Biochemist: A phenylalanine on a loop stands out at this site on the TfoX/Sxy family protein from Paenibacillus sp. What are the sequences?

The target: MSYYDERIGAPLRDAVDRLVGDWDGVSRKRMFGCPCYSAGGKIFAIVMSDGLVLTKLPAAEAVRRGSPLPVAPFRTETKNVPSWSKFAVGPDDVAKLAAWIEEGYRAAVAETETGR

The starting minibinder: QFFEFENDKELYREIMRFLRKLLREMELMGGELSEELREFIRKLEKFLEEVEEAEREASEEDDEEYKEEFYILGIAQADELIKELREILKSSQ

A model of the two together, with the target as the first chain:
Amino acid sequence: MSYYDERIGAPLRDAVDRLVGDWDGVSRKRMFGCPCYSAGGKIFAIVMSDGLVLTKLPAAEAVRRGSPLPVAPFRTETKNVPSWSKFAVGPDDVAKLAAWIEEGYRAAVAETETGR
Amino acid sequence: QFFEFENDKELYREIMRFLRKLLREMELMGGELSEELREFIRKLEKFLEEVEEAEREASEEDDEEYKEEFYILGIAQADELIKELREILKSSQ
């Protein structure tokens, strides 16, 4: 079982592409099979078969602000990553996270502009 | 388990070392393995080949945040393979 299976995850990836694909400086590249979205070399979103990870939004903040979808810290058997929010989201519901995805994009851009 | 590695790089290295050792041990068992275990060996071989290629690509990156994300995702994928092996072994008992 991998975090991203192309047959299962491609619809979600395509929905994220439609949302962010026109944003200035956005690129997508695979890391350990997962589609990762970057601005200026800083990752802000990762697509998995069963959801979307926002790497610039700590899970506690997403909970505090009131997530429109189920959210938890990204975790594995051996690692808990509370600085990453994993949303249970399908392709038809990506728009519900649009503002938060854009916040991650803007954070990535800001890091690139200040990390001289 | 009862203790944490100091950082994600060390955890990543230990898990990949474990998987490489596991692959060698399973290959030594040879044709006595079930078909389900032989299929798992092929997956593990493929994963470790992808790890080596990914490590070569990542070695060209200077960004520490990128490296941290790389280790986290590598750990995540390795954890799923270990979980799969546990399920195979549990169902064969």
């Amino acid at each position: 079982m991998s975090y991203y299976d192309e047959r299962i995850g491609a619809p979600l990836r395509d929905a994220v592409d439609r949302l962010v694909g026109d944003w200035d400086g956005v690129s997508r590249k695979r890391m350990f099979g997962c589609p990762c979205y970057s601005a200026g070399g800083k990752i802000f979103a990762i697509v998995m078969s069963d959801g979307l990870v926002l790497t610039k939004l700590p899970a506690a903040e997403a909970v505090r602000r009131g997530s429109p979808l189920p959210v938890a810290p990204f975790r594995t058997e051996t690692k808990n990553v509370p600085s990453w929010s994993k949303f249970a989201v399908g392709p038809d519901d990506v728009a519900k996270l649009a503002a938060w995805i854009e916040e991650g994009y803007r954070a990535a851009v800001a890091e690139t502009e200040t990390g001289r | 388990q009862f203790f944490e590695f100091e950082n994600d790089k060390e955890l990543y290295r230990e898990i990949m070392r474990f998987l490489r050792k596991l692959l060698r041990e399973m290959e030594l068992m040879g044709g006595e393995l079930s078909e389900e275990l032989r299929e798992f060996i092929r997956k593990l071989e493929k994963f470790l080949e992808e790890v080596e290629e990914a490590e070569r690509e990542a070695s060209e990156e200077d960004d520490e945040e990128y490296k941290e994300e790389f280790y986290i995702l590598g750990i995540a994928q390795a954890d799923e393979l270990i979980k799969e092996l546990r399920e195979i072994l549990k169902s064969s008992q």

Structural biologist: That is the target's F32, and the binder meets the site mainly through its third helix. All structures and outcomes here are computed predictions, untested by experiment.

Biochemist: The first trial changes the binder: D to W at position 63, E to M at position 69 and E to Y at position 80. What do the old residues touch?

Structural biologist: D63 forms a salt bridge with target K42, E69 lies against target I43 and W84, and E80 against target Y3. The combination is predicted to be damaging. M69 adds target T55 and Y80 moves to target M1, but W63 loses its hold. Target K42 also loses its bridge to binder E65, so lost charge pairing may contribute.

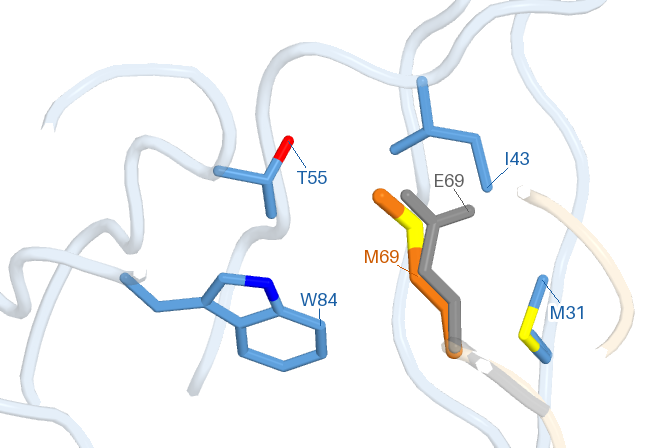
E to M at position 69 near target I43, T55 and W84, with the old side chain gray, the new orange and the target blue. These views use one predicted model apiece and draw its polar contacts as dashes; some don't hold up in repeat predictions, and the text doesn't count them.

Biochemist: Next come K to E at position 21, F to I at position 70 and D to G at position 79.

Structural biologist: K21 makes no lasting contact, F70 rests on target M31 and F32, and D79 hydrogen-bonds to the target's T76–T78 loop. These are predicted to be tolerated, leaving the starting design as the incumbent. I70 keeps the same hydrophobic partners. G79 lets go of the loop, suggesting those bonds add little overall.

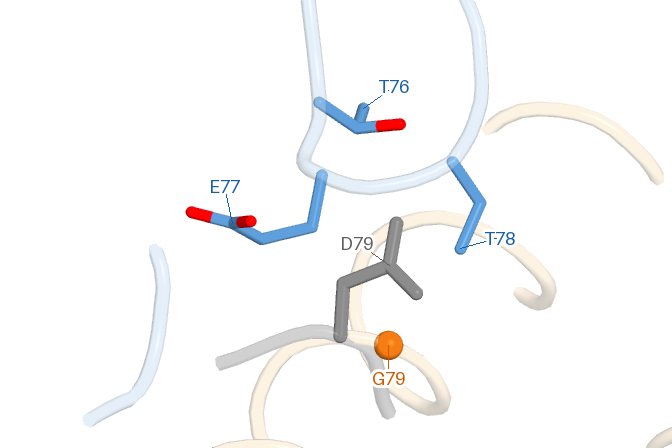
D to G at position 79 beside target T76, E77 and T78.

Biochemist: What about F to P at position 70, I to L at position 72 and G to A at position 74?

Structural biologist: F70 covers target M31 and F32, I72 meets target F74, V81 and W84, and G74 grazes target F32. The predicted effect is damaging. A74 reaches target F32 but P70 leaves it, and L72 trades target F74 for K79. Proline may also strain the helix.

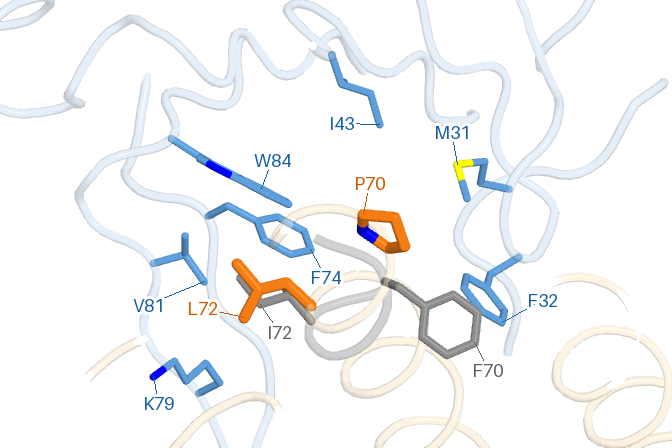
I to L at position 72 and F to P at position 70, with target M31, F32, V81 and W84.

Biochemist: And Y to N at position 66, G to E at position 74 and A to L at position 76?

Structural biologist: Y66 leans on target M31, G74 skims target F32, and A76 sits against target Y3 and F74. This is predicted to be severely damaging. No reliable arrangement emerges, so crowding at the two small positions is only a guess.

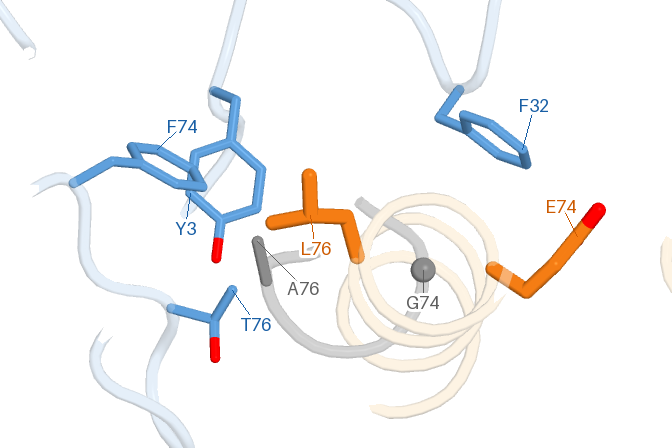
A to L at position 76 and G to E at position 74, near target Y3, F32 and F74.

Biochemist: Now E to Q at position 69, Q to S at position 77 and E to K at position 80.

Structural biologist: E69 touches target I43 and W84. Q77 and E80 touch target Y3, and Q77 hydrogen-bonds to the backbone of target F32. The set is predicted to be advantageous and becomes the incumbent. Q69 adds a hydrogen bond to the target's I43 backbone, S77 nestles against target F32, and K80 spans target S2 and Y3. A neutral amide plausibly suits that greasy patch better than a charge, though the credit cannot be divided.

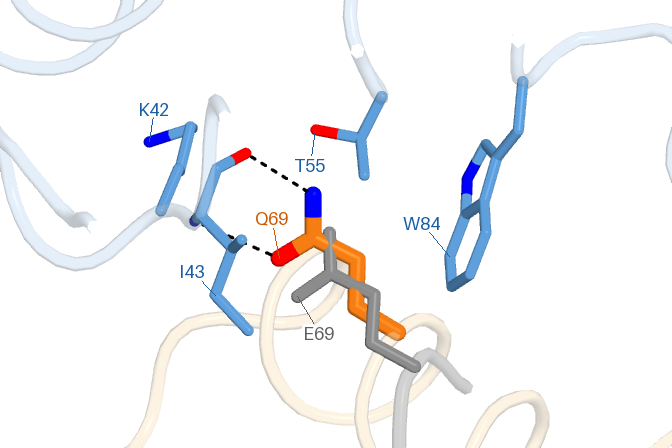
E to Q at position 69 among target K42, I43, T55 and W84.

Biochemist: On that incumbent, what of A to K at position 54, E to M at position 65 and I to L at position 72?

Structural biologist: A54 touches target F32, E65 pairs with target K56 despite the nearby target E111, and I72 contacts target V81 and W84. Together they are predicted to be damaging. K54 leaves target F32, M65 cannot form the salt bridge, and L72 adds target K79, which stops packing against binder D8. Any of these could be responsible.

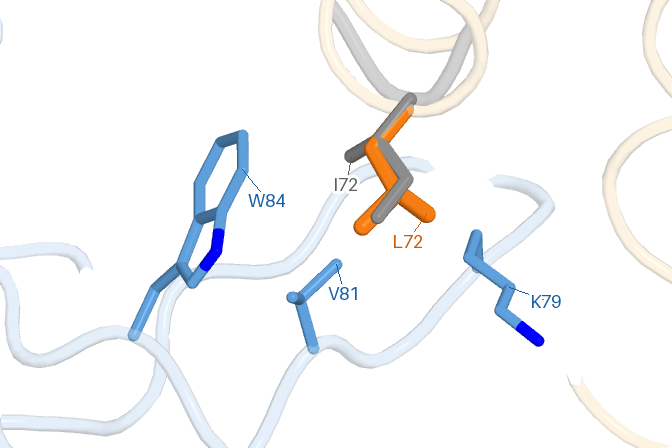
I to L at position 72 with target K79, V81 and W84.

Biochemist: Then L to V at position 22, R to K at position 38 and D to G at position 79?

Structural biologist: Only D79 engages the target, at the T76–T78 loop. The substitutions are predicted to be tolerated, with no gain on the incumbent. V22 and K38 stay clear, and G79 merely brushes target E77. Again the aspartate seems dispensable.

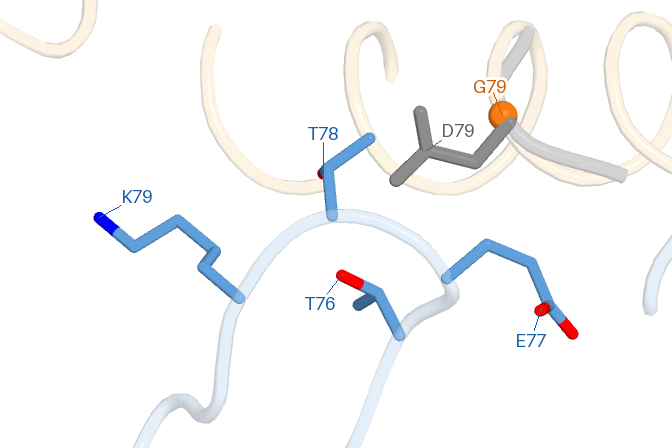
D to G at position 79 along the target's T76–K79 stretch.

Biochemist: Take D to N at position 8, E to T at position 61 and D to G at position 79.

Structural biologist: D8 bridges to target K79, E61 grazes target K29 and G41, and D79 holds the same loop. The prediction is neutral. T61 and G79 make little or no contact, while N8 hydrogen-bonds to target K79, perhaps standing in for the charge pair.

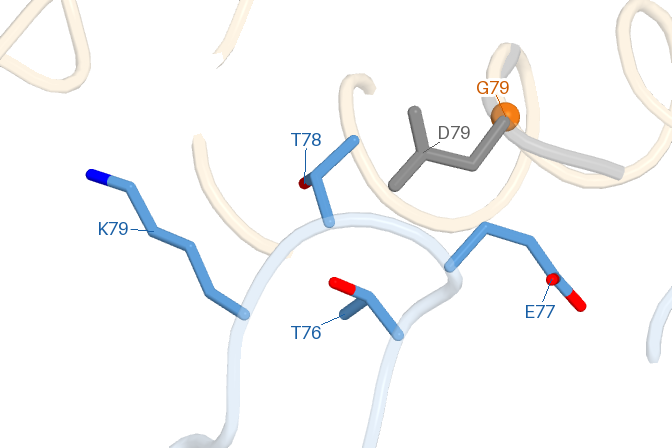
D to G at position 79 facing target T76, E77, T78 and K79.

Biochemist: How about Y to W at position 12, E to W at position 50 and G to W at position 74?

Structural biologist: Y12 touches target F32, G74 only just does, and E50 has no steady partner. Heavy damage is predicted. W12 loses contact, W50 covers target M1, F32 and G33, and W74 presses on target F32. Binder D8 releases target K79, so the added bulk may disturb the wider fit.

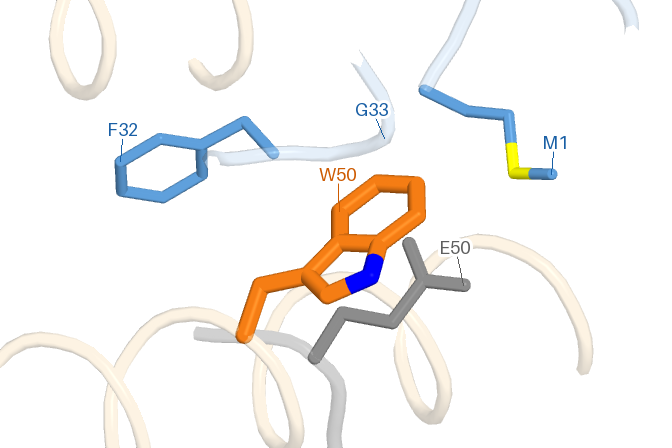
E to W at position 50 near target M1, F32 and G33.

Biochemist: Next, G to I at position 74, I to A at position 75 and K to R at position 83.

Structural biologist: G74 lightly touches target F32, I75 grazes target T78 and K79, and K83 pairs with target E77. This trial is predicted to be strongly damaging, and the binder's placement is too uncertain to interpret. Every replacement of G74 accompanies a loss, hinting at limited room, but none is isolated.

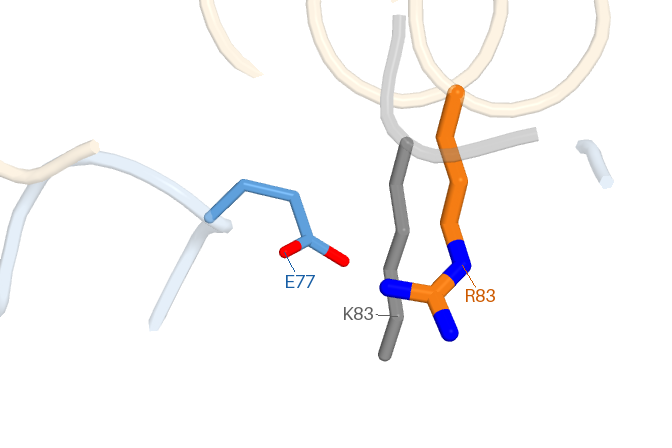
K to R at position 83 with target E77.

Biochemist: What happens with D to N at position 8, D to G at position 79 and E to D at position 87?

Structural biologist: D8 pairs with target K79, D79 bonds to target T76 and T78, and E87 has no regular partner. The trio is predicted to be tolerated, without improvement. G79 scarcely meets the loop and D87 remains free. N8 again hydrogen-bonds to target K79, so a polar group may suffice.

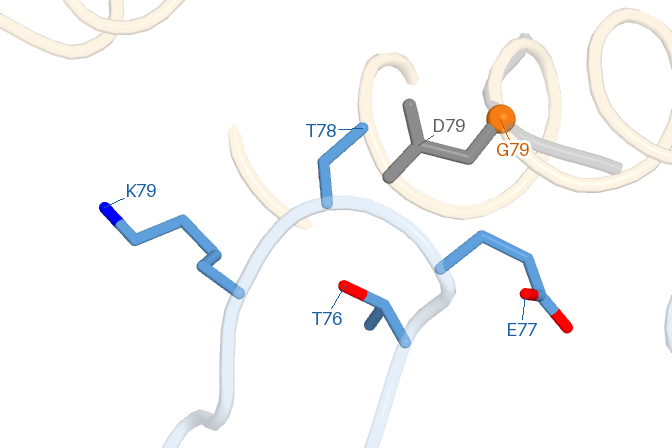
D to G at position 79 next to target residues T76 through K79.

Biochemist: And E to H at position 50, F to S at position 70 and A to P at position 76?

Structural biologist: E50 is unengaged, F70 lies on target M31 and F32, and A76 meets target Y3, F74 and T76. These are predicted to be very damaging. The binder shifts: H50 reaches target F32, S70 keeps only target M31, and P76 only target T76. Lost hydrophobic cover and a proline within the helix are likely causes.

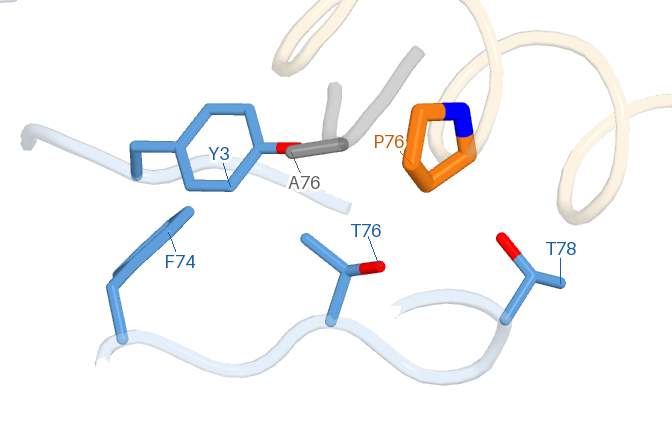
A to P at position 76 among target Y3, F74, T76 and T78.

Biochemist: Consider M to W at position 16, V to M at position 51 and I to W at position 72.

Structural biologist: M16 skims target F32, V51 rests against it, and I72 contacts target V81 and W84. The predicted damage is large. W16 and M51 largely miss target F32, while W72, like leucine, extends to target K79 as binder D8 stops packing there. Isoleucine's shape may simply fit better.

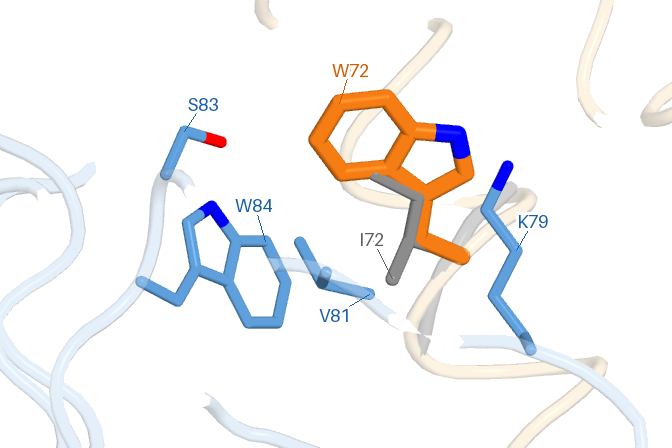
I to W at position 72 beside target K79, V81, S83 and W84.

Biochemist: What about D to L at position 63, Y to W at position 66 and K to R at position 80?

Structural biologist: D63 pairs with target K42, Y66 touches target M31, G41 and I43, and K80 lies along target S2 and Y3. The result is predicted to be markedly damaging. L63 loses the salt bridge, W66 trades target G41 for K29, and R80 bonds to the target's S2 backbone. Binder S77 leaves target F32, suggesting the larger ring may unsettle the helix.

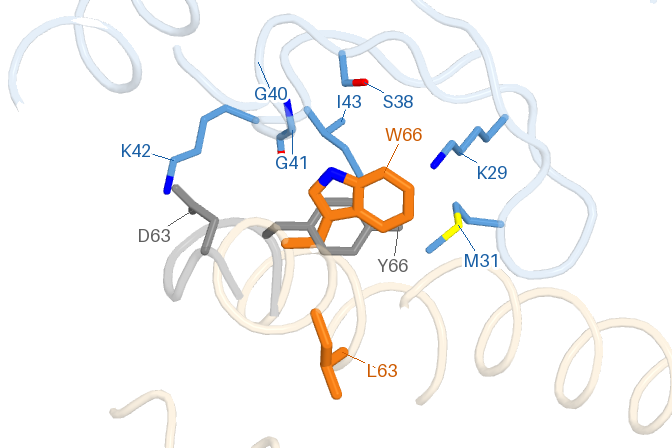
Y to W at position 66 and D to L at position 63, near target K29, M31, K42 and I43.

Biochemist: Then E to A at position 45, D to S at position 63 and D to E at position 79?

Structural biologist: E45 has no stable contact, D63 bridges to target K42, and D79 bonds to target T76 and T78. They are predicted to be tolerated, and the incumbent stays. A45 remains unengaged, E79 preserves the hydrogen bonds, and S63 barely reaches target K42. That bridge therefore looks optional, and the earlier losses may reflect hydrophobic bulk at 63 or the accompanying substitutions.

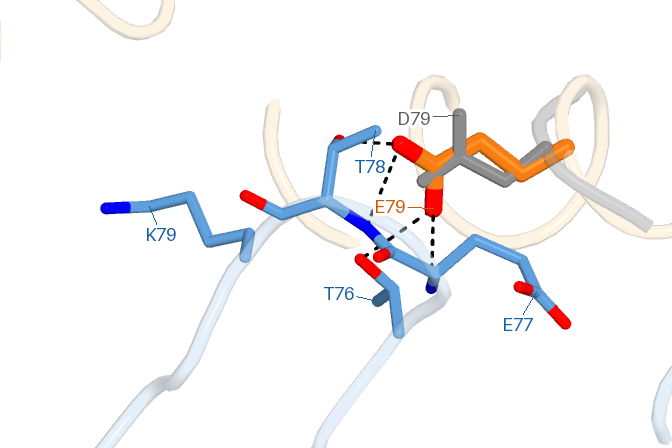
D to E at position 79 with target T76, E77, T78 and K79.

Biochemist: Now M to L at position 26, A to I at position 58 and L to A at position 81.

Structural biologist: None of the old residues steadily touches the target. The combination is predicted to be advantageous, making a new incumbent. A81 and binder F40 now contact target M1, perhaps because the smaller side chain opens room. L26 and I58 stay off the target but could alter the binder's own packing.

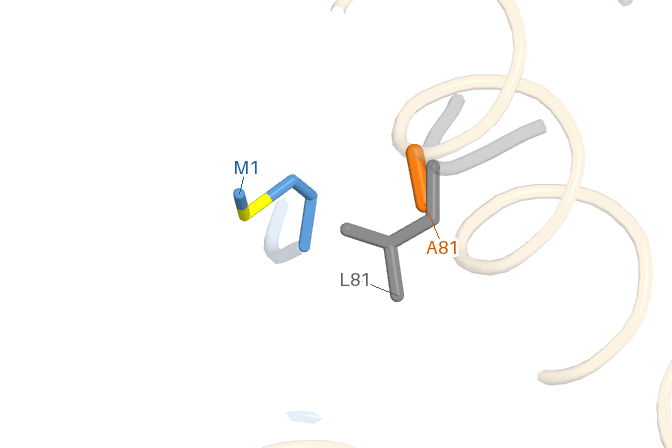
L to A at position 81 with target M1.

Biochemist: From there, K to E at position 21, E to L at position 50 and F to I at position 70?

Structural biologist: K21 and E50 lack steady partners, while F70 covers target M31 and F32. The set is predicted to be tolerated but is not carried forward. E21 stays free, L50 joins target F32, and I70 keeps both partners. Binder Y66 leaves target M31, possibly offsetting any gain.

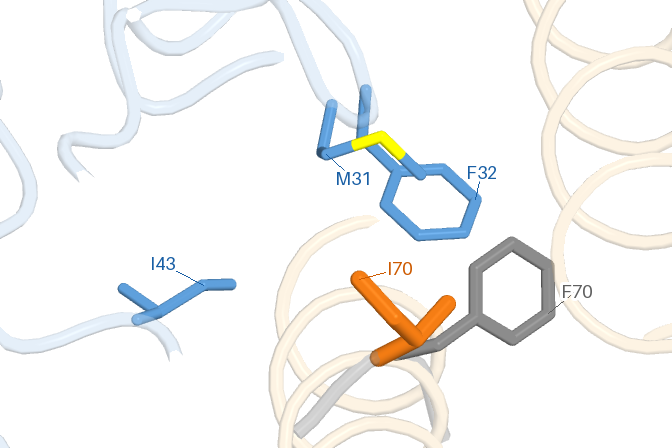
F to I at position 70 near target M31, F32 and I43.

Biochemist: Which design is best overall?

Structural biologist: The incumbent carrying Q69, S77, K80, L26, I58 and A81. It is predicted to be far better than the start, with a confidently modelled interface.

Its sequence: QFFEFENDKELYREIMRFLRKLLRELELMGGELSEELREFIRKLEKFLEEVEEAEREISEEDDEEYKEQFYILGIASADKAIKELREILKSSQ

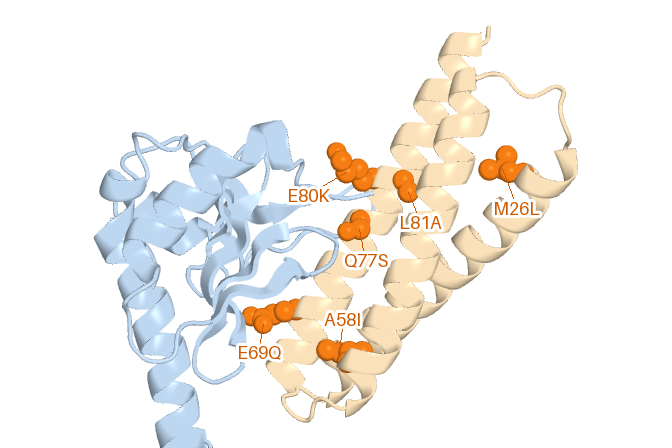
The final complex, with the target pale blue, the binder pale orange and side chains that differ from the start as orange spheres.

Biochemist: What does this target want from a binder?

Structural biologist: The predictions favor a hydrophobic helix face, with binder Y66, F or I at 70, I72 and L73 covering target M31, F32, I43, I46, V81 and W84. They favor small residues at binder positions 74, 76, 77 and 81, an amide at 69 for the target's I43 backbone, and K80 along the target's N-terminus. At the rim, polar residues appear sufficient at 8 and 63, and 79 is permissive. Since the substitutions come in groups, the cautions are inferences: avoid prolines in the third helix, any enlargement of G74, and bulky replacements at 63, 66, 72 or 76.